The target was an ABM domain-containing protein from Actinomycetota. Its site combined a largely nonpolar strand surface with neighboring helices and loops that offered aromatic rings, charged side chains and exposed backbone.

Target sequence: MGETVVVRYETRADAAAENQRLVERVFRELNETAPEGLRYGAFRLADGVGFVHVALVEGDDNPLRRSAAFAEFQHGAAGRMAVPPVSAGATLVGSYRLFRS

Starting minibinder, 64 residues: MSERLRRLMREEAGPQAAFMLEWYRMISPPGESPEAVAREMLPEGRREFLEAVRQMRALERRLQ

Here is the predicted structure of the unmutated complex.
Amino acid sequence: MGETVVVRYETRADAAAENQRLVERVFRELNETAPEGLRYGAFRLADGVGFVHVALVEGDDNPLRRSAAFAEFQHGAAGRMAVPPVSAGATLVGSYRLFRS
Amino acid sequence: MSERLRRLMREEAGPQAAFMLEWYRMISPPGESPEAVAREMLPEGRREFLEAVRQMRALERRLQ
Repeated sequence: MGETVVVRYETRADAAAENQRLVERVFRELNETAPEGLRYGAFRLADGVGFVHVALVEGDDNPLRRSAAFAEFQHGAAGRMAVPPVSAGATLVGSYRLFRS
Repeated sequence: MSERLRRLMREEAGPQAAFMLEWYRMISPPGESPEAVAREMLPEGRREFLEAVRQMRALERRLQ
């Protein structure tokens, strides 16, 4: 059984597009390298500034630690935020086609 | 991380350090030391992360 983490934050309106592009680069890198042990999704909320990330780590390793794209997303990220991130550990209680189980 | 520690991290260590801890520390396997996590990180991020961890530990001691 792995660990699920949920993170929610909001960007400034003028930083939302940049934040989304940085997140998209993370997923491009992950899809290219196809690491095992991570299930991960990210959402930009309908208000245009809210972002929610959901990740499930299925073992003792999390490939995001070695991700150059993730490091780029993190660089200067606090400056993009209007509401700082809050994370929570969670238990996966169900999934239907969302993470391609 | 407690809400009080989270607030202190933002106020005293800075919002970027607090940001890094919300992401890396929360996605690490339980029981793994920050030093072990850092060993697998890219060098630039590693240095910033370990400094954030050092600041967090100092603040935790003050809250006890």

All structures and binding outcomes here were predicted by computer, not measured. Each variant was made from the best design so far and compared with it.

The prediction for M20W+E22L+I27V listed its effect on binding as unfavorable. In the binder's second helix, Glu22 had hydrogen-bonded to target Ser87, while Met20 and Ile27 only grazed the site. A leucine side chain cannot form those bonds, a possible cause, but the variant could not be placed reliably on the target.

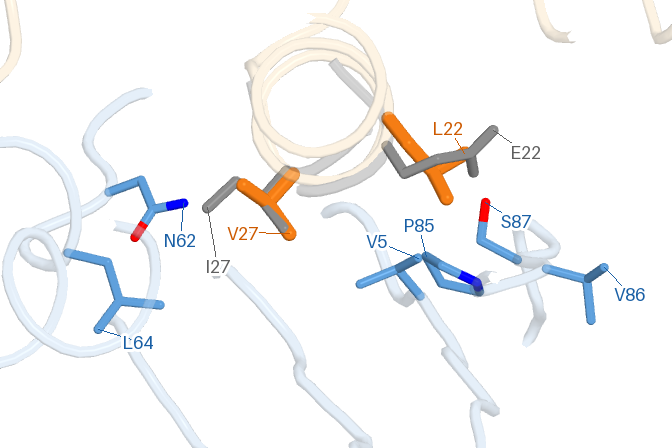
E22L and I27V, with old side chains in gray, new ones in orange, and target residues including Leu64 and Ser87 in blue. Throughout, dashed lines are the polar contacts of just the one model drawn; the discussion ignores those that don't recur across predictions.

For R10S+E22A+E40K, the predicted strength of binding shrank. Binder Arg10 had rested on target Pro84, and Glu40, in the third helix, had formed a salt bridge with target Arg66. The new binding geometry was uncertain, though losing Glu22's hydrogen bonds and putting lysine near the target's arginines could both have hurt.

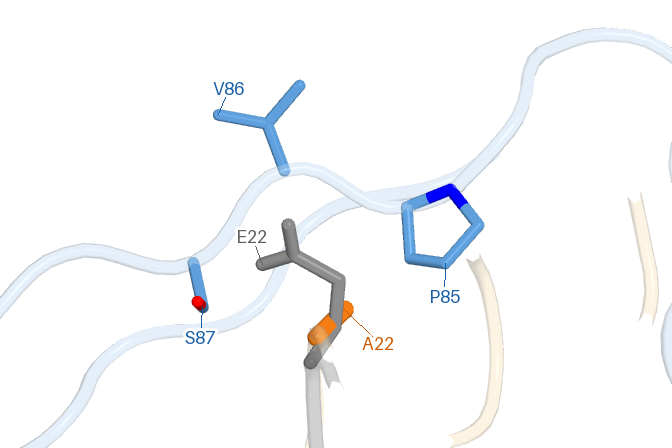
E22A beside target Pro85, Val86 and Ser87.

With E32M, predicted affinity rose, and the mutation was carried forward. This binder loop residue traded a salt bridge with target Arg65 for packing against target Asp60. Exposed salt bridges often contribute little, and a neutral side chain may have been better suited to lying near the acidic target loop.

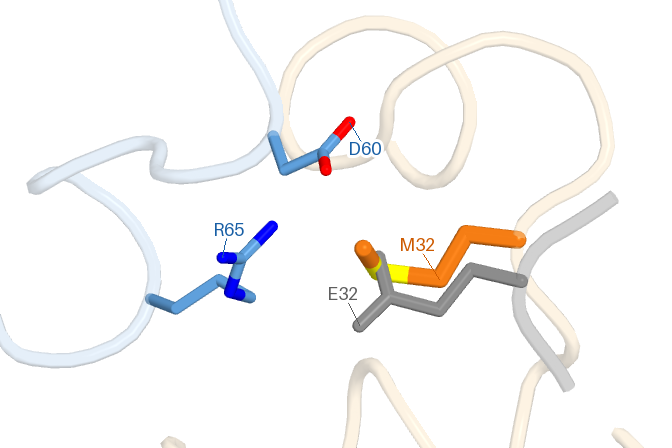
E32M with target Asp60 and Arg65.

Modelling of Q16V+E40Y gave greatly impaired binding. Binder Gln16 had hydrogen-bonded to the target backbone at Gln74, Ala77 and Ala78, and Glu40 by now paired with both target Arg65 and Arg66. Valine lacks the amide and tyrosine the charge for those roles, but no dependable structure emerged to show which mattered.

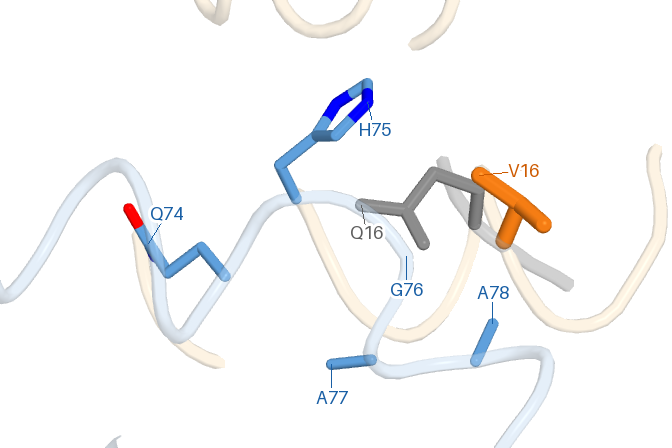
Q16V beside the target stretch from Gln74 to Ala78.

The computed effect of R10F+Q16L+P29T on binding was unfavorable. The binder's Phe10 lost hold of target Pro84, and Leu16 merely brushed target Ala78, without glutamine's hydrogen bonds. In the binder loop, Thr29 gained hydrogen bonds to target Asp60 and Arg65, apparently too little to compensate.

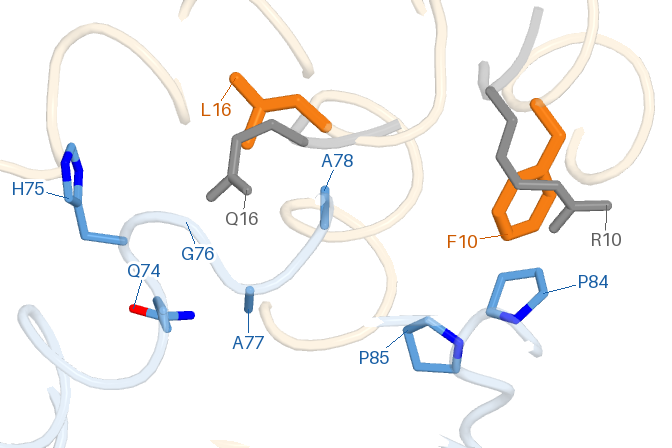
Q16L and R10F with target Gln74 to Ala78, Pro84 and Pro85.

For R25P+S28A, modelled binding grew stronger, and both mutations were kept. Late in the second helix, Pro25 gave up arginine's salt bridge to target Glu3 but stayed against target Val5, which binder Met26 now also contacted. Ala28, like the serine, only skimmed the target. Better nonpolar packing around Val5 may explain the gain, though neither mutation was tested alone.

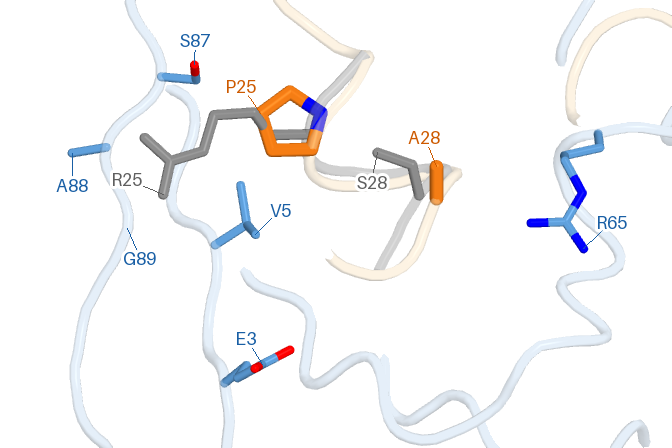
R25P and S28A with target residues including Glu3, Val5 and Arg65.

With W23I+P25Y+M26V, expected affinity fell steeply. Binder Trp23 had nestled among target Val7, Tyr9, His53, Phe70 and Phe73, of which isoleucine reached only Phe70. Binder Met26 had lain against target Val5, Tyr40, His53, Ala55 and Leu64, all lost with valine, and Tyr25 found no stable partner. The shorter, branched side chains at 23 and 26 probably left this hydrophobic surface poorly filled.

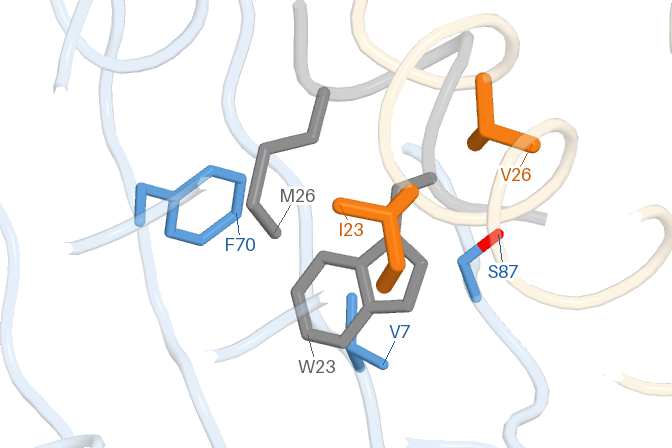
M26V and W23I with target Val7, Phe70 and Ser87, the old binder overlaid on the new pose.

Modelling of M20Y+V37A+G45T gave improved binding, making this the best design so far. Binder Tyr20 packed against target Gln74, which methionine had scarcely reached. Ala37 loosened the third helix's contact with target Arg65, and Thr45, in the fourth helix, lightly touched target Ala71 and Gln74. Binder Gln16, Trp23 and Ile27 also gained contacts. The broad tyrosine ring plausibly helped, but its share could not be separated.

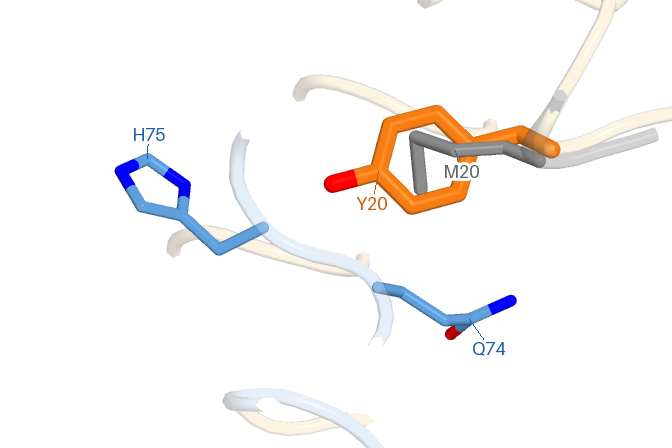
M20Y beside target Gln74 and His75.

The prediction for E40W listed its effect on binding as strongly unfavorable. Tryptophan still lay against target Arg65 but lost the salt bridges to Arg65 and Arg66. This suggested that pairing with the arginines outweighed any repulsion between binder Glu40 and nearby target Asp61.

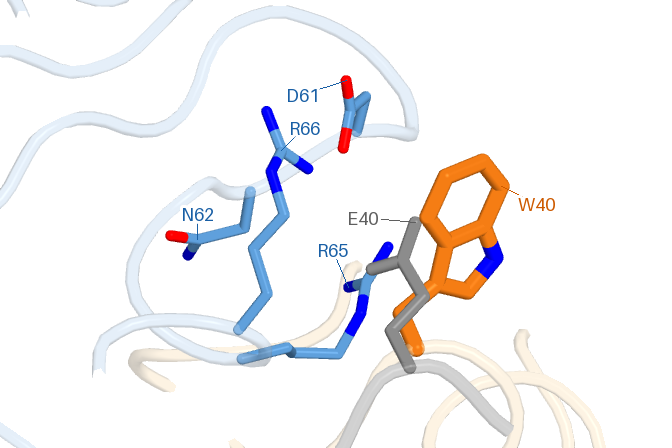
E40W with target Asp61, Asn62, Arg65 and Arg66.

For M56Y, the predicted strength of binding stayed about the same, and the mutation was not kept. Neither side chain at this fourth-helix position made lasting contact with the target, consistent with the neutral result.

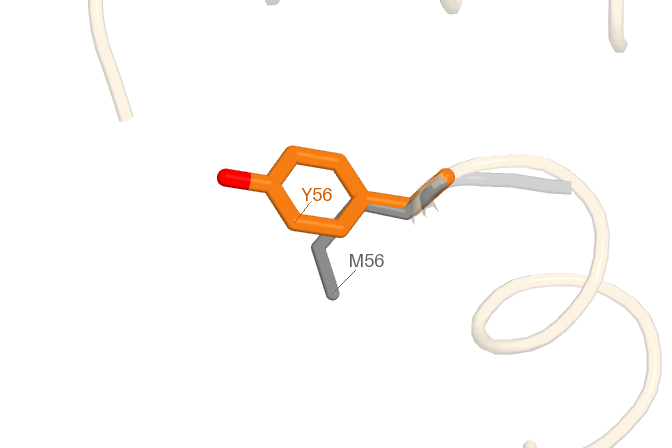
M56Y, with no target residue near enough to draw.

With R10H+I27L+A28W, computed affinity fell sharply. The binder's His10 still met target Pro84, Leu27 kept target Phe70 while shifting its other packing from Arg65 to Leu64, and Trp28 hardly engaged. Binder Trp23 and Met32 lost contact with target Pro85 and Arg65, respectively. These modest changes did not readily explain so large a drop.

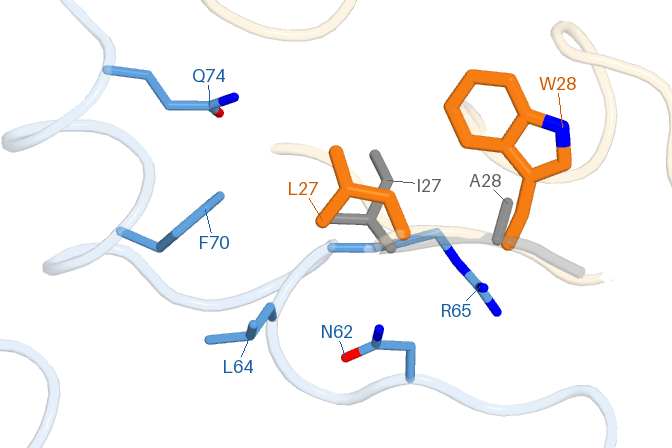
I27L and A28W with target residues including Leu64, Arg65 and Phe70.

Modelling of F19L+E22F+M32E gave severely impaired binding. Binder Leu19 gained target Ala78 and Met81 but lost the ring's contacts with Phe73 and Gln74. Phe22 made none of glutamate's hydrogen bonds to target Ser87. Restored Glu32 paired with target Arg65 while binder Glu40 lost that bridge, hinting that the two acids competed. Any of these changes could have contributed.

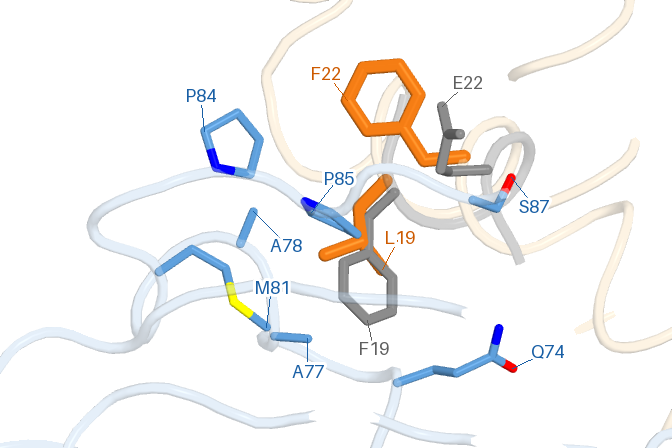
F19L and E22F with target residues including Gln74, Met81, Pro85 and Ser87.

The computed effect of M26F+M32E+A37Y on binding was highly unfavorable. Binder Phe26 touched more of the target than methionine had, adding Val7, Val54 and Leu64, and both Glu32 and Tyr37 engaged target Arg65. However, binder Pro25 left target Val5, and Ile27 lost its backbone hydrogen bond to Arg65. The rings may have displaced their neighbors, although the variant also undid the helpful E32M.

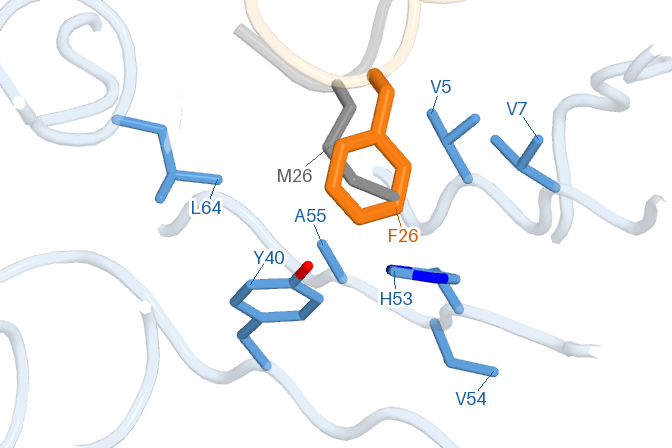
M26F among target residues including Val5, Val7, Tyr40, His53 and Leu64.

For P25Q+M41N, the expected strength of binding shrank greatly. Binder Pro25 had sat against target Val5, while Met41, in a loop, had only slight contact with target Arg65. Both became polar amides, but without a trustworthy model of the complex the cause remained unclear.

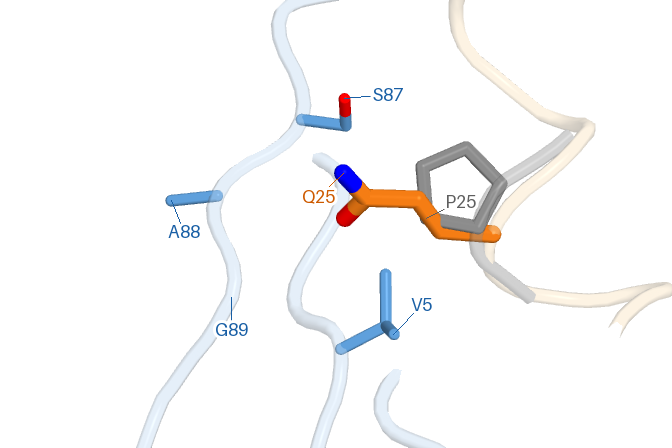
P25Q with target Val5, Ser87, Ala88 and Gly89.

With Q16L, predicted affinity fell far below that of the best design so far. Binder Gln16 had hydrogen-bonded to the backbone of target Gln74, Gly76, Ala77 and Ala78, whereas leucine made only glancing contact. Because the two side chains are similar in size, this single mutation pointed to the amide as the important feature.

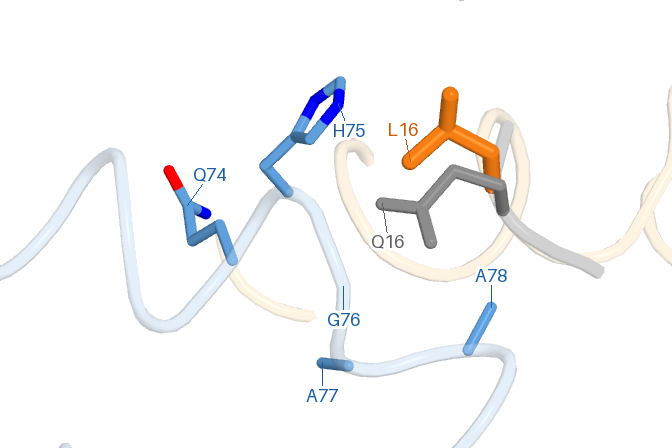
Q16L alongside target Gln74 to Ala78.

Modelling of P25M+M26H gave much weaker binding. Binder Met25 lost target Val5, and His26 left methionine's hydrophobic patch to hydrogen-bond with target Ser87. Binder Phe19, Tyr20 and Ile27 also lost packing, suggesting that the second helix had shifted, perhaps because polar histidine suited the patch poorly.

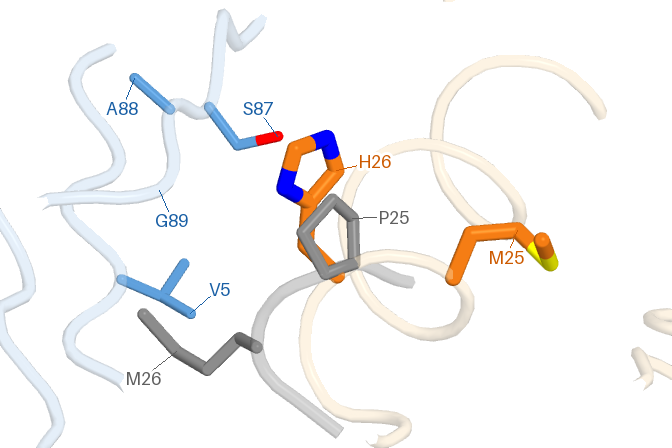
M26H and P25M with target Val5 and Ser87 to Gly89, the old binder overlaid on the new pose.

The best design overall carried M20Y+R25P+S28A+E32M+V37A+G45T. It was predicted to bind far better than the start, with a confidently modelled interface.

Final sequence: MSERLRRLMREEAGPQAAFYLEWYPMIAPPGMSPEAAAREMLPETRREFLEAVRQMRALERRLQ

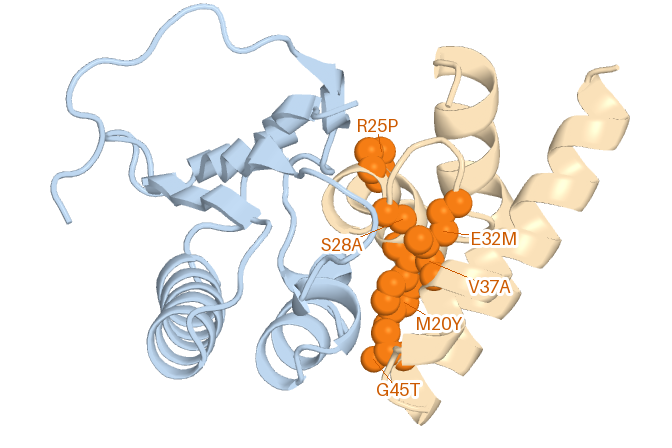
The final complex, with the target in pale blue, the binder in pale orange and side chains that differ from the start as orange spheres.

The predictions favored a binder whose second helix laid Phe19, Trp23, Met26 and Ile27 across the target's hydrophobic surface, with a large aromatic at 23 and a flexible nonpolar chain at 26. Around that core, they favored an amide at 16 for the target backbone from Gln74 to Ala78, an acid at 40 for target Arg65 and Arg66, and methionine over glutamate at 32. Single mutations supported those three preferences. The core, the hydrogen-bonding Glu22 at target Ser87, and the packing of Tyr20 and Pro25 were tested only in combinations. The predictions argued against replacing the polar anchors with hydrophobic residues, shortening the core side chains or making them polar, and assuming that extra bulk or extra contacts would improve a design.